Side-chain replacements in a nanobody against a Bacteroidota nucleoid-associated protein

Target, a nucleoid-associated protein from Bacteroidota (possibly a single domain of it): MFDLGKAMEMKKQMEAISKRLDTITVEGLAGSGERQVSATFTANRAIRNIRISPALLQPESKEELEDLLVLACEKAIQQAQQVAETEARNLALGGGFPGI

Starting nanobody (VHH): EVQLQASGGGLVQPGGSLRLSCAASGIIVSDVLMSWYRQAPGKQREVVATILSSGKTVYQDSVEGRFTISRDMAKNTVYLQMNSLKPEDTAVYFCNAWDIFSPGGDYWGQGTQVTVSS

Computed backbone of the complex, before any changes:
Amino acid sequence: MFDLGKAMEMKKQMEAISKRLDTITVEGLAGSGERQVSATFTANRAIRNIRISPALLQPESKEELEDLLVLACEKAIQQAQQVAETEARNLALGGGFPGI
Amino acid sequence: EVQLQASGGGLVQPGGSLRLSCAASGIIVSDVLMSWYRQAPGKQREVVATILSSGKTVYQDSVEGRFTISRDMAKNTVYLQMNSLKPEDTAVYFCNAWDIFSPGGDYWGQGTQVTVSS
């Protein structure tokens, strides 16, 4: 069931969770030791930073670096999804979404 | 268009069991956050059980150990198994789907009445 007053309250709730998720960062890490890539995203799936170990900055490391970048970003996006769902559930439990 | 069809409510005696079903169309139940909410007369709607897209489950303290949320991805359906029912579980139960990253991605089904009474 849907009505106008509930639609406005849901919009406020969605905006609040989105702002909350923009303040939380997640990290996807791929590789090991001196050959690592990290990707930092917000929990709202916005990319914020990439860090690449210097050892990967050589022509012969191109394919390895590309693979590690994909993996790091995939891991970060998966973490963002998990965090976002947990935060949304926590808001629902703690008196619900804002205004509940 | 997204539709959620909740069913399985009814009248049951204390200590009894019911299984609620929420058949979904227009979304994939494993792609979104699926929850059961309930609303007793004169009270605010409250979340009872949630299954995350990953399959992880979370419960309200008062129902943990008695209620189990699950899903059947072949039928695109979410369930709430309610055991050891108590009079305070009496409420209208609602199925909810939330795609957190989609504007307007919060969808509600029609309620199904659960009444626990001697």

Residues are numbered sequentially along each chain, without an antibody numbering scheme. Every structure and every effect on binding described here came from computation rather than experiment.

The site was mostly helical. In the starting model, the nanobody's Leu33 (CDR1) and its Leu52 and Ser53 (CDR2) gathered around target Glu85, while its Thr50 and Val58 (CDR2) met target Arg89. In CDR3, Trp98 and Ile100 covered a largely nonpolar patch including target Met14, Ile17, Ala84 and Ala88, and Phe101 reached the target loop at Asn44 and Arg45. Each candidate was made from the best design so far, called the parent, and compared with it.

1. With T50Y and V58Q in CDR2, predicted binding weakened. In the parent, Thr50 and the backbone of Val58 had hydrogen-bonded to target Arg89, and both residues had rested against it. Tyrosine is much bulkier than threonine and glutamine more polar than valine, so either may have disturbed that fit. The candidate could not be placed reliably, leaving its contacts unknown.

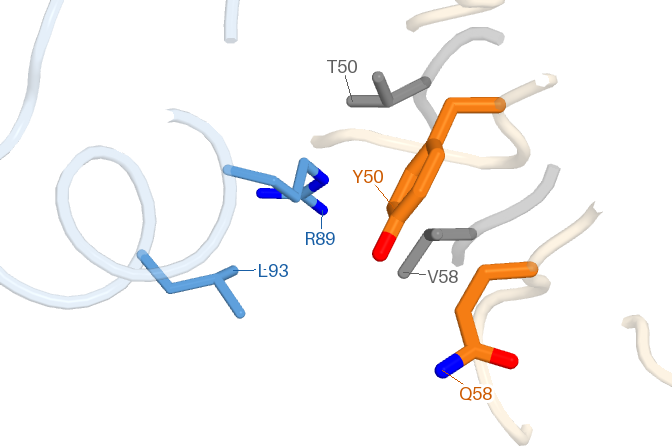
T50Y and V58Q near target Arg89 and Leu93, with old side chains in gray, new ones in orange and target residues in blue. Each close-up shows one of several predicted models, with close polar atoms joined by dashes; the description keeps to bonds found in a majority of the models.

2. Once V32P and S53E were introduced, the modelled interaction weakened. Val32 had only grazed target Glu85, but Ser53 had hydrogen-bonded to it through both backbone and side chain. No dependable pose emerged. Plausibly the new glutamate repelled Glu85, although proline could also have distorted CDR1.

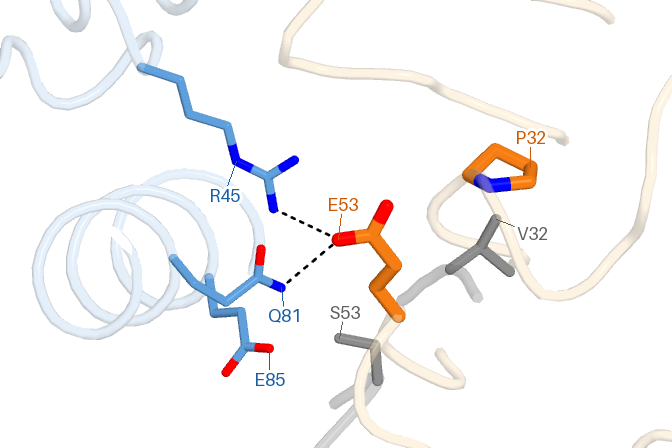
S53E and V32P near target Arg45, Gln81 and Glu85.

3. Under the L33Y and S102Q replacements, interaction with the target was predicted to be disfavored. Leu33 had lain against target Glu85, and Ser102 in CDR3 had just brushed target Met14. Both side chains grew, but with no trustworthy model of the complex, the contacts could not show which change mattered.

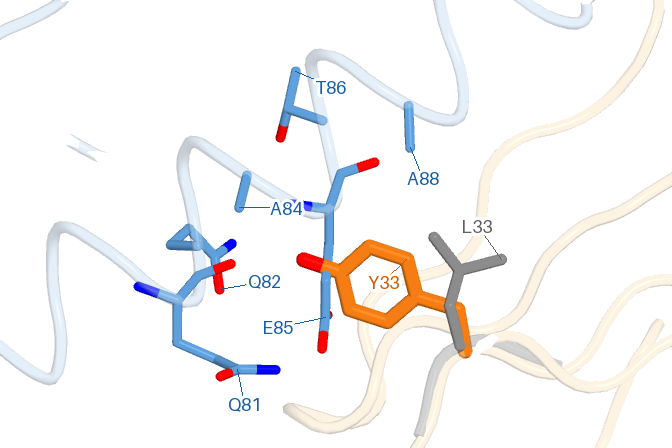
L33Y, overlaid on the parent's pose, near target Ala84, Glu85 and Ala88.

4. When L52K and F101L were made, predicted recognition of the target deteriorated. Leu52 had pressed against target Glu85, and Phe101 against target Asn44, Arg45, Gln81 and Ala84. Lysine might have paired with the glutamate, but the candidate had no reliable pose. Losing the nonpolar side chain at 52 or the broad ring at 101 may have outweighed any attraction.

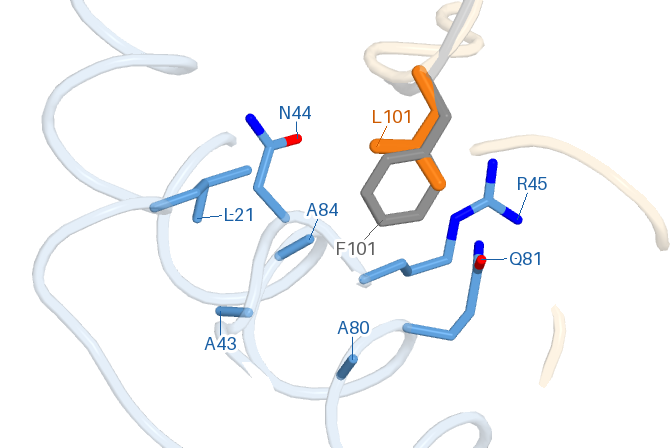
F101L, overlaid on the parent's pose, near target Asn44, Arg45, Gln81 and Ala84.

5. With I100H and F101I in CDR3, computed binding weakened. Ile100 had covered target Ala84, Glu85 and Ala88, beside the ring of Phe101. Alanines offer a small, nonpolar surface that probably suits isoleucine better than polar histidine, and the candidate also gave up the neighboring ring. Its position on the target remained uncertain.

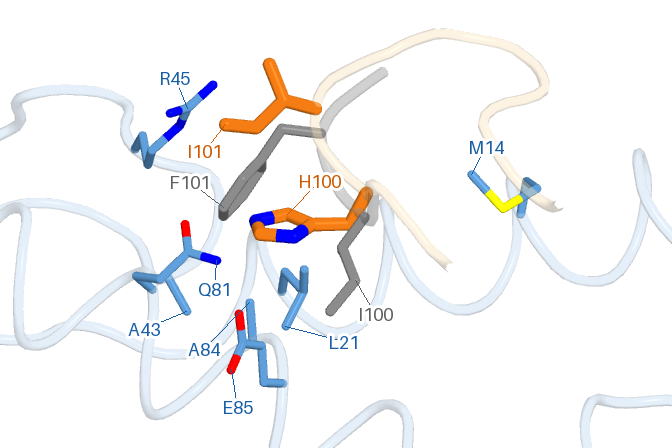
I100H and F101I, overlaid on the parent's pose, near target Arg45, Gln81, Ala84 and Glu85.

6. Once S53P and S54P were introduced, the predicted interaction weakened. Ser53 had hydrogen-bonded to target Glu85, while Ser54 sat at the edge of contact with it. Proline has neither a hydroxyl nor a backbone NH to offer a carboxylate, and two in succession would constrain CDR2. That was a likely explanation, though no credible pose was available to check it.

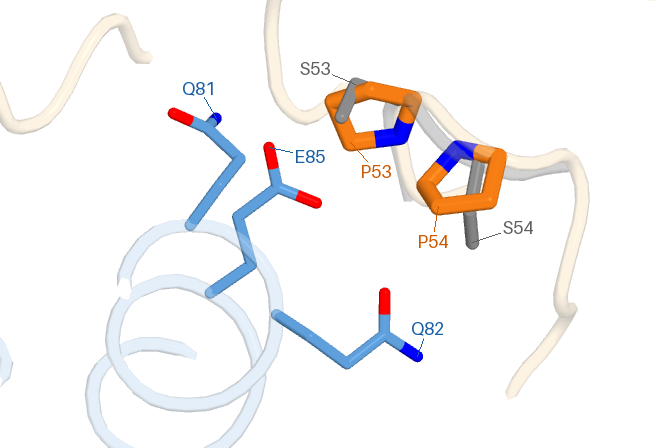
S53P and S54P, overlaid on the parent's pose, near target Gln81, Gln82 and Glu85.

7. Under L33D and S53T, the modelled interaction was disfavored. Both parent residues had contacted target Glu85, and the candidate's contacts could not be established. Threonine kept a hydroxyl while adding a methyl branch, whereas aspartate put a negative charge where leucine had met the glutamate. Repulsion seemed the likelier cause, but the replacements were not separated.

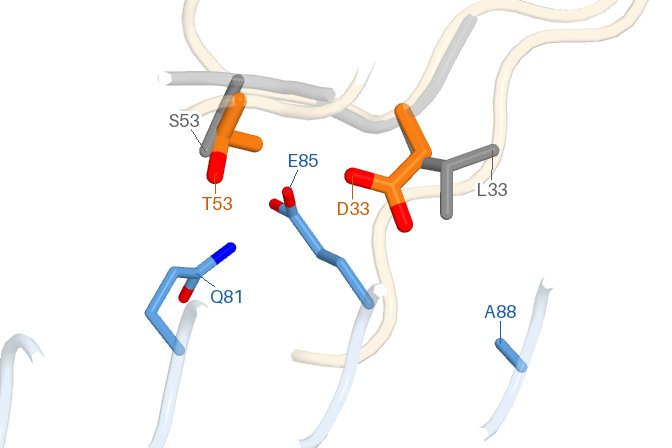
L33D and S53T, overlaid on the parent's pose, near target Gln81, Glu85 and Ala88.

8. When D31T and V58D were made, recognition was predicted to deteriorate. Asp31 in CDR1 had made only marginal contact with target Gln81, while Val58 had lain along target Arg89. An aspartate near arginine suggests a salt bridge, yet no convincing pose resulted. Valine may have been more useful against the arginine's hydrocarbon stem than a charge would be.

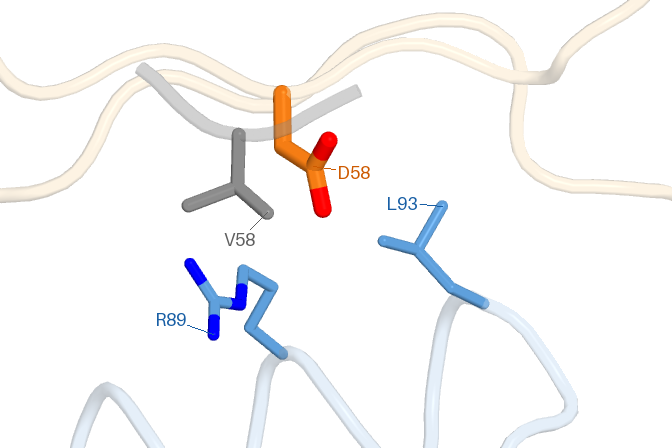
V58D near target Arg89 and Leu93.

9. With S53P and F101Y, predicted binding weakened. Proline again removed the groups with which Ser53 had bonded to target Glu85. Tyrosine kept the ring that had met target Asn44 and Arg45 but added a hydroxyl. The complex could not be modelled with confidence, and since S53P had appeared in another weaker candidate, this said little about tyrosine itself. The starting design remained the parent.

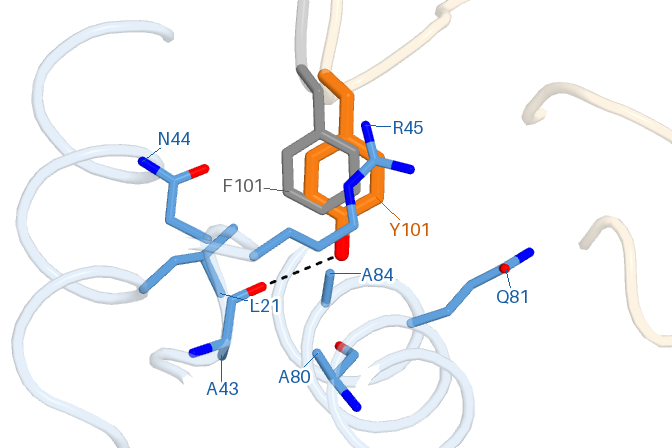
F101Y near target Asn44, Arg45, Gln81 and Ala84.

10. Once L33Y and L52F were introduced, the predicted interaction strengthened greatly. Both leucines had rested against target Glu85. Tyr33 kept that contact, reached target Ala88 and hydrogen-bonded to the backbone of Glu85, while Phe52 spanned Glu85 and Arg89. The rings probably covered more of the helix than the leucines could.

    The pose also shifted. Nanobody Ser54 gained a hydrogen bond to Glu85, and Ile100 gained contact with target Ile17 and a backbone hydrogen bond to target Ser18. Nanobody Val47 lost its packing with target Leu93, Thr50 its packing with Arg89, and Ser53 its backbone bond to Glu85. L33Y had fared worse alongside S102Q, so its partner evidently mattered, and the gain could be credited only to the pair. This candidate became the parent.

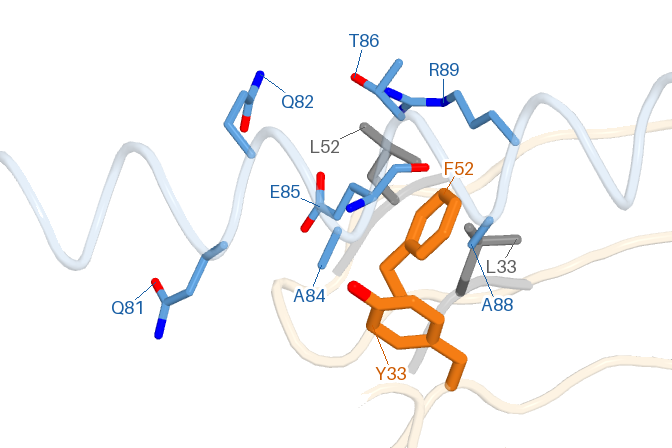
L33Y and L52F near target Ala84, Glu85, Ala88 and Arg89.

11. Under T50I and D106E, interaction with the target was predicted to be favored. Ile50, like Thr50 in this parent, only skimmed target Ala92. In CDR3, Glu106 kept the salt bridge to target Lys11 and the packing against Lys11 and Met14 that Asp106 had made. Nanobody Phe52 lost contact with target Arg89, and Pro103 with target Glu15. The contacts did not explain the gain, though glutamate's longer reach might have eased the salt bridge. Both replacements were carried into the new parent.

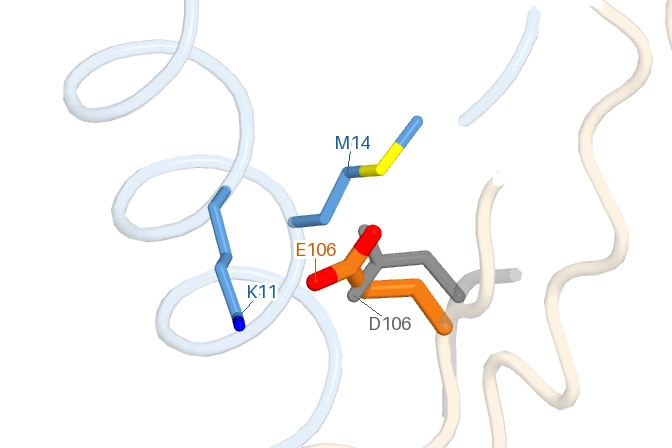
D106E near target Lys11 and Met14.

12. When I50W and P103G were made, predicted recognition deteriorated sharply. Ile50 had been at the fringe of target Ala92, and Pro103 had sat against target Ser18 and Lys19. No reliable pose was found. Tryptophan may have been too large, as tyrosine may have been earlier at position 50, while glycine removed the proline's contact surface and probably loosened CDR3.

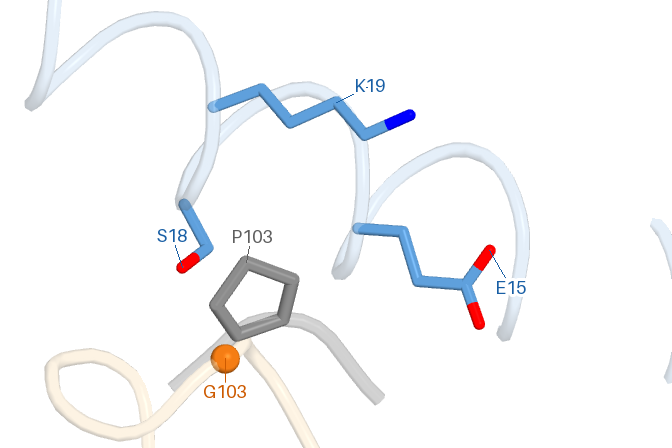
P103G near target Glu15, Ser18 and Lys19.

13. With Y33L and W98F, computed binding weakened greatly. Tyr33 had contacted target Ala84, Glu85 and Ala88, and Trp98 had covered target Met14, Ile17, Ala88 and Leu91. The nanobody adopted a different pose, with Leu33 against Met14 and Phe98 against target Lys11, Met14 and Glu15. Both positions had left the helix carrying Glu85, suggesting that the larger side chains had together held the nanobody there.

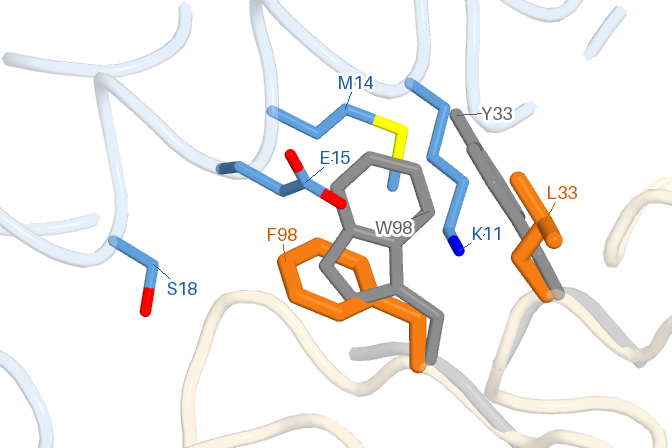
W98F and Y33L, with the parent overlaid on the new pose, near target Lys11, Met14, Glu15 and Ser18.

14. Once F101K and G104A were introduced, the modelled interaction weakened markedly. Phe101 had nestled among target Leu21, Asn44, Arg45 and Ala84, with a backbone hydrogen bond to Asn44. Lys101 kept only packing against Asn44 and brought its positive charge close to Arg45. Ala104, like the glycine, scarcely met target Glu15. Nanobody Tyr33 also lost contact with Ala84, Pro103 with target Ser18, and Glu106 its salt bridge to target Lys11. Lost packing and repulsion at position 101 offered the most direct explanation.

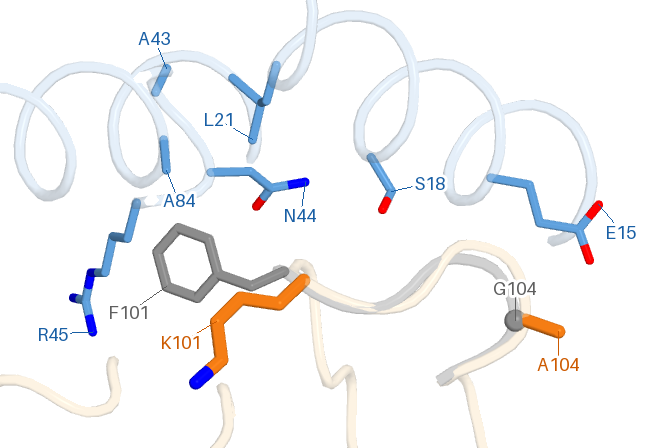
F101K and G104A near target Glu15, Leu21, Asn44, Arg45 and Ala84.

15. Under F52H and F101Q, interaction was predicted to be strongly disfavored. Phe52 had leaned on target Glu85, and Phe101 had filled the space between target Leu21 and Arg45. The candidate's placement was unresolved. Both replacements were more polar, so any new hydrogen bonds presumably failed to make up for the lost nonpolar surface.

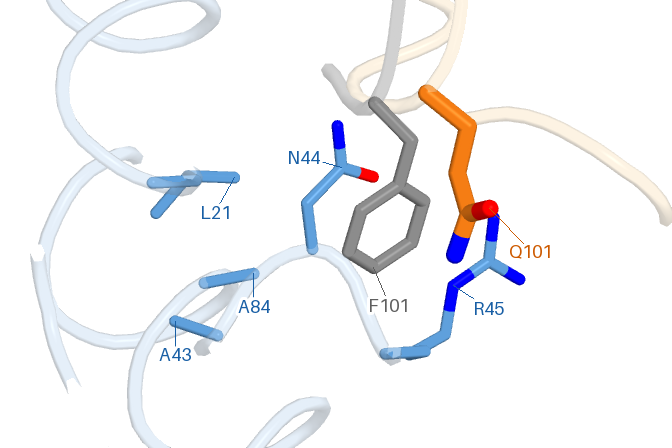
F101Q, overlaid on the parent's pose, near target Leu21, Asn44, Arg45 and Ala84.

16. When Y33I and F101G were made, predicted recognition deteriorated severely. Isoleucine could not supply Tyr33's hydrogen bond to the backbone of target Glu85, and glycine left no side chain to meet target Leu21, Asn44, Arg45 and Ala84. No dependable pose remained, probably because two anchors had been cut back at once. The parent was retained.

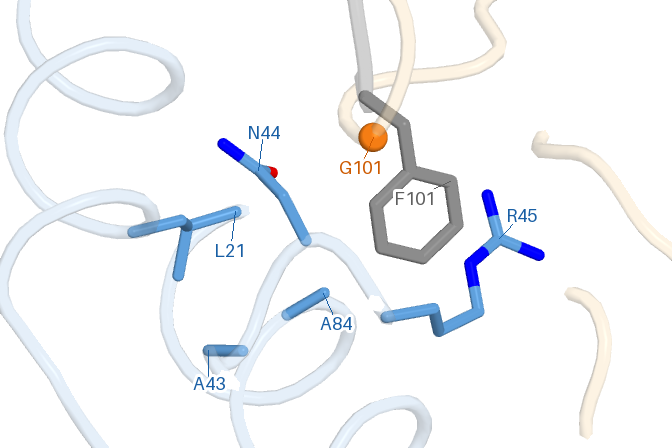
F101G near target Leu21, Asn44, Arg45 and Ala84.

The best design was candidate 11, carrying L33Y, T50I, L52F and D106E. It was predicted to bind far better than the starting nanobody, with moderate confidence in the modelled interface.

Final nanobody: EVQLQASGGGLVQPGGSLRLSCAASGIIVSDVYMSWYRQAPGKQREVVAIIFSSGKTVYQDSVEGRFTISRDMAKNTVYLQMNSLKPEDTAVYFCNAWDIFSPGGEYWGQGTQVTVSS

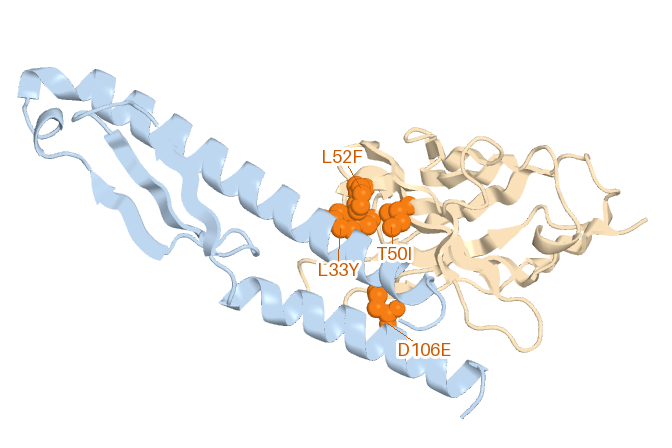
The final complex, with the target in pale blue, the nanobody in pale orange and the side chains that differ from the start as orange spheres.

Against this target, the predictions favored aromatic coverage of the helix around Glu85, with tyrosine at nanobody position 33 and phenylalanine at 52. Polar partners completed that part of the final model: nanobody Ser54 hydrogen-bonded to Glu85, and Lys56 formed a salt bridge with it. Nonpolar Val58 and framework Val47 covered the stretch from target Arg89 to Leu93.

In CDR3, the predictions favored large hydrophobic residues: Trp98 over target Met14, Ile17, Ala88 and Leu91, Ile100 over Ile17, Leu21 and Ala84, and Phe101 beside Leu21, Asn44 and Arg45. Every candidate that replaced Phe101 fared worse. Nanobody Pro103 met target Ser18 and Lys19, an acidic side chain at 106 paired with target Lys11, and framework Tyr37 and Trp108 contacted target Met10.

The predictions argued against acidic residues at nanobody positions 33, 53 and 58, positive charge at 101 near target Arg45, proline at 53, bulky rings at 50, and smaller or more polar substitutes for the aromatic anchors. Because every candidate carried two replacements, these preferences were inferred from pairs, and none was established for a single position alone.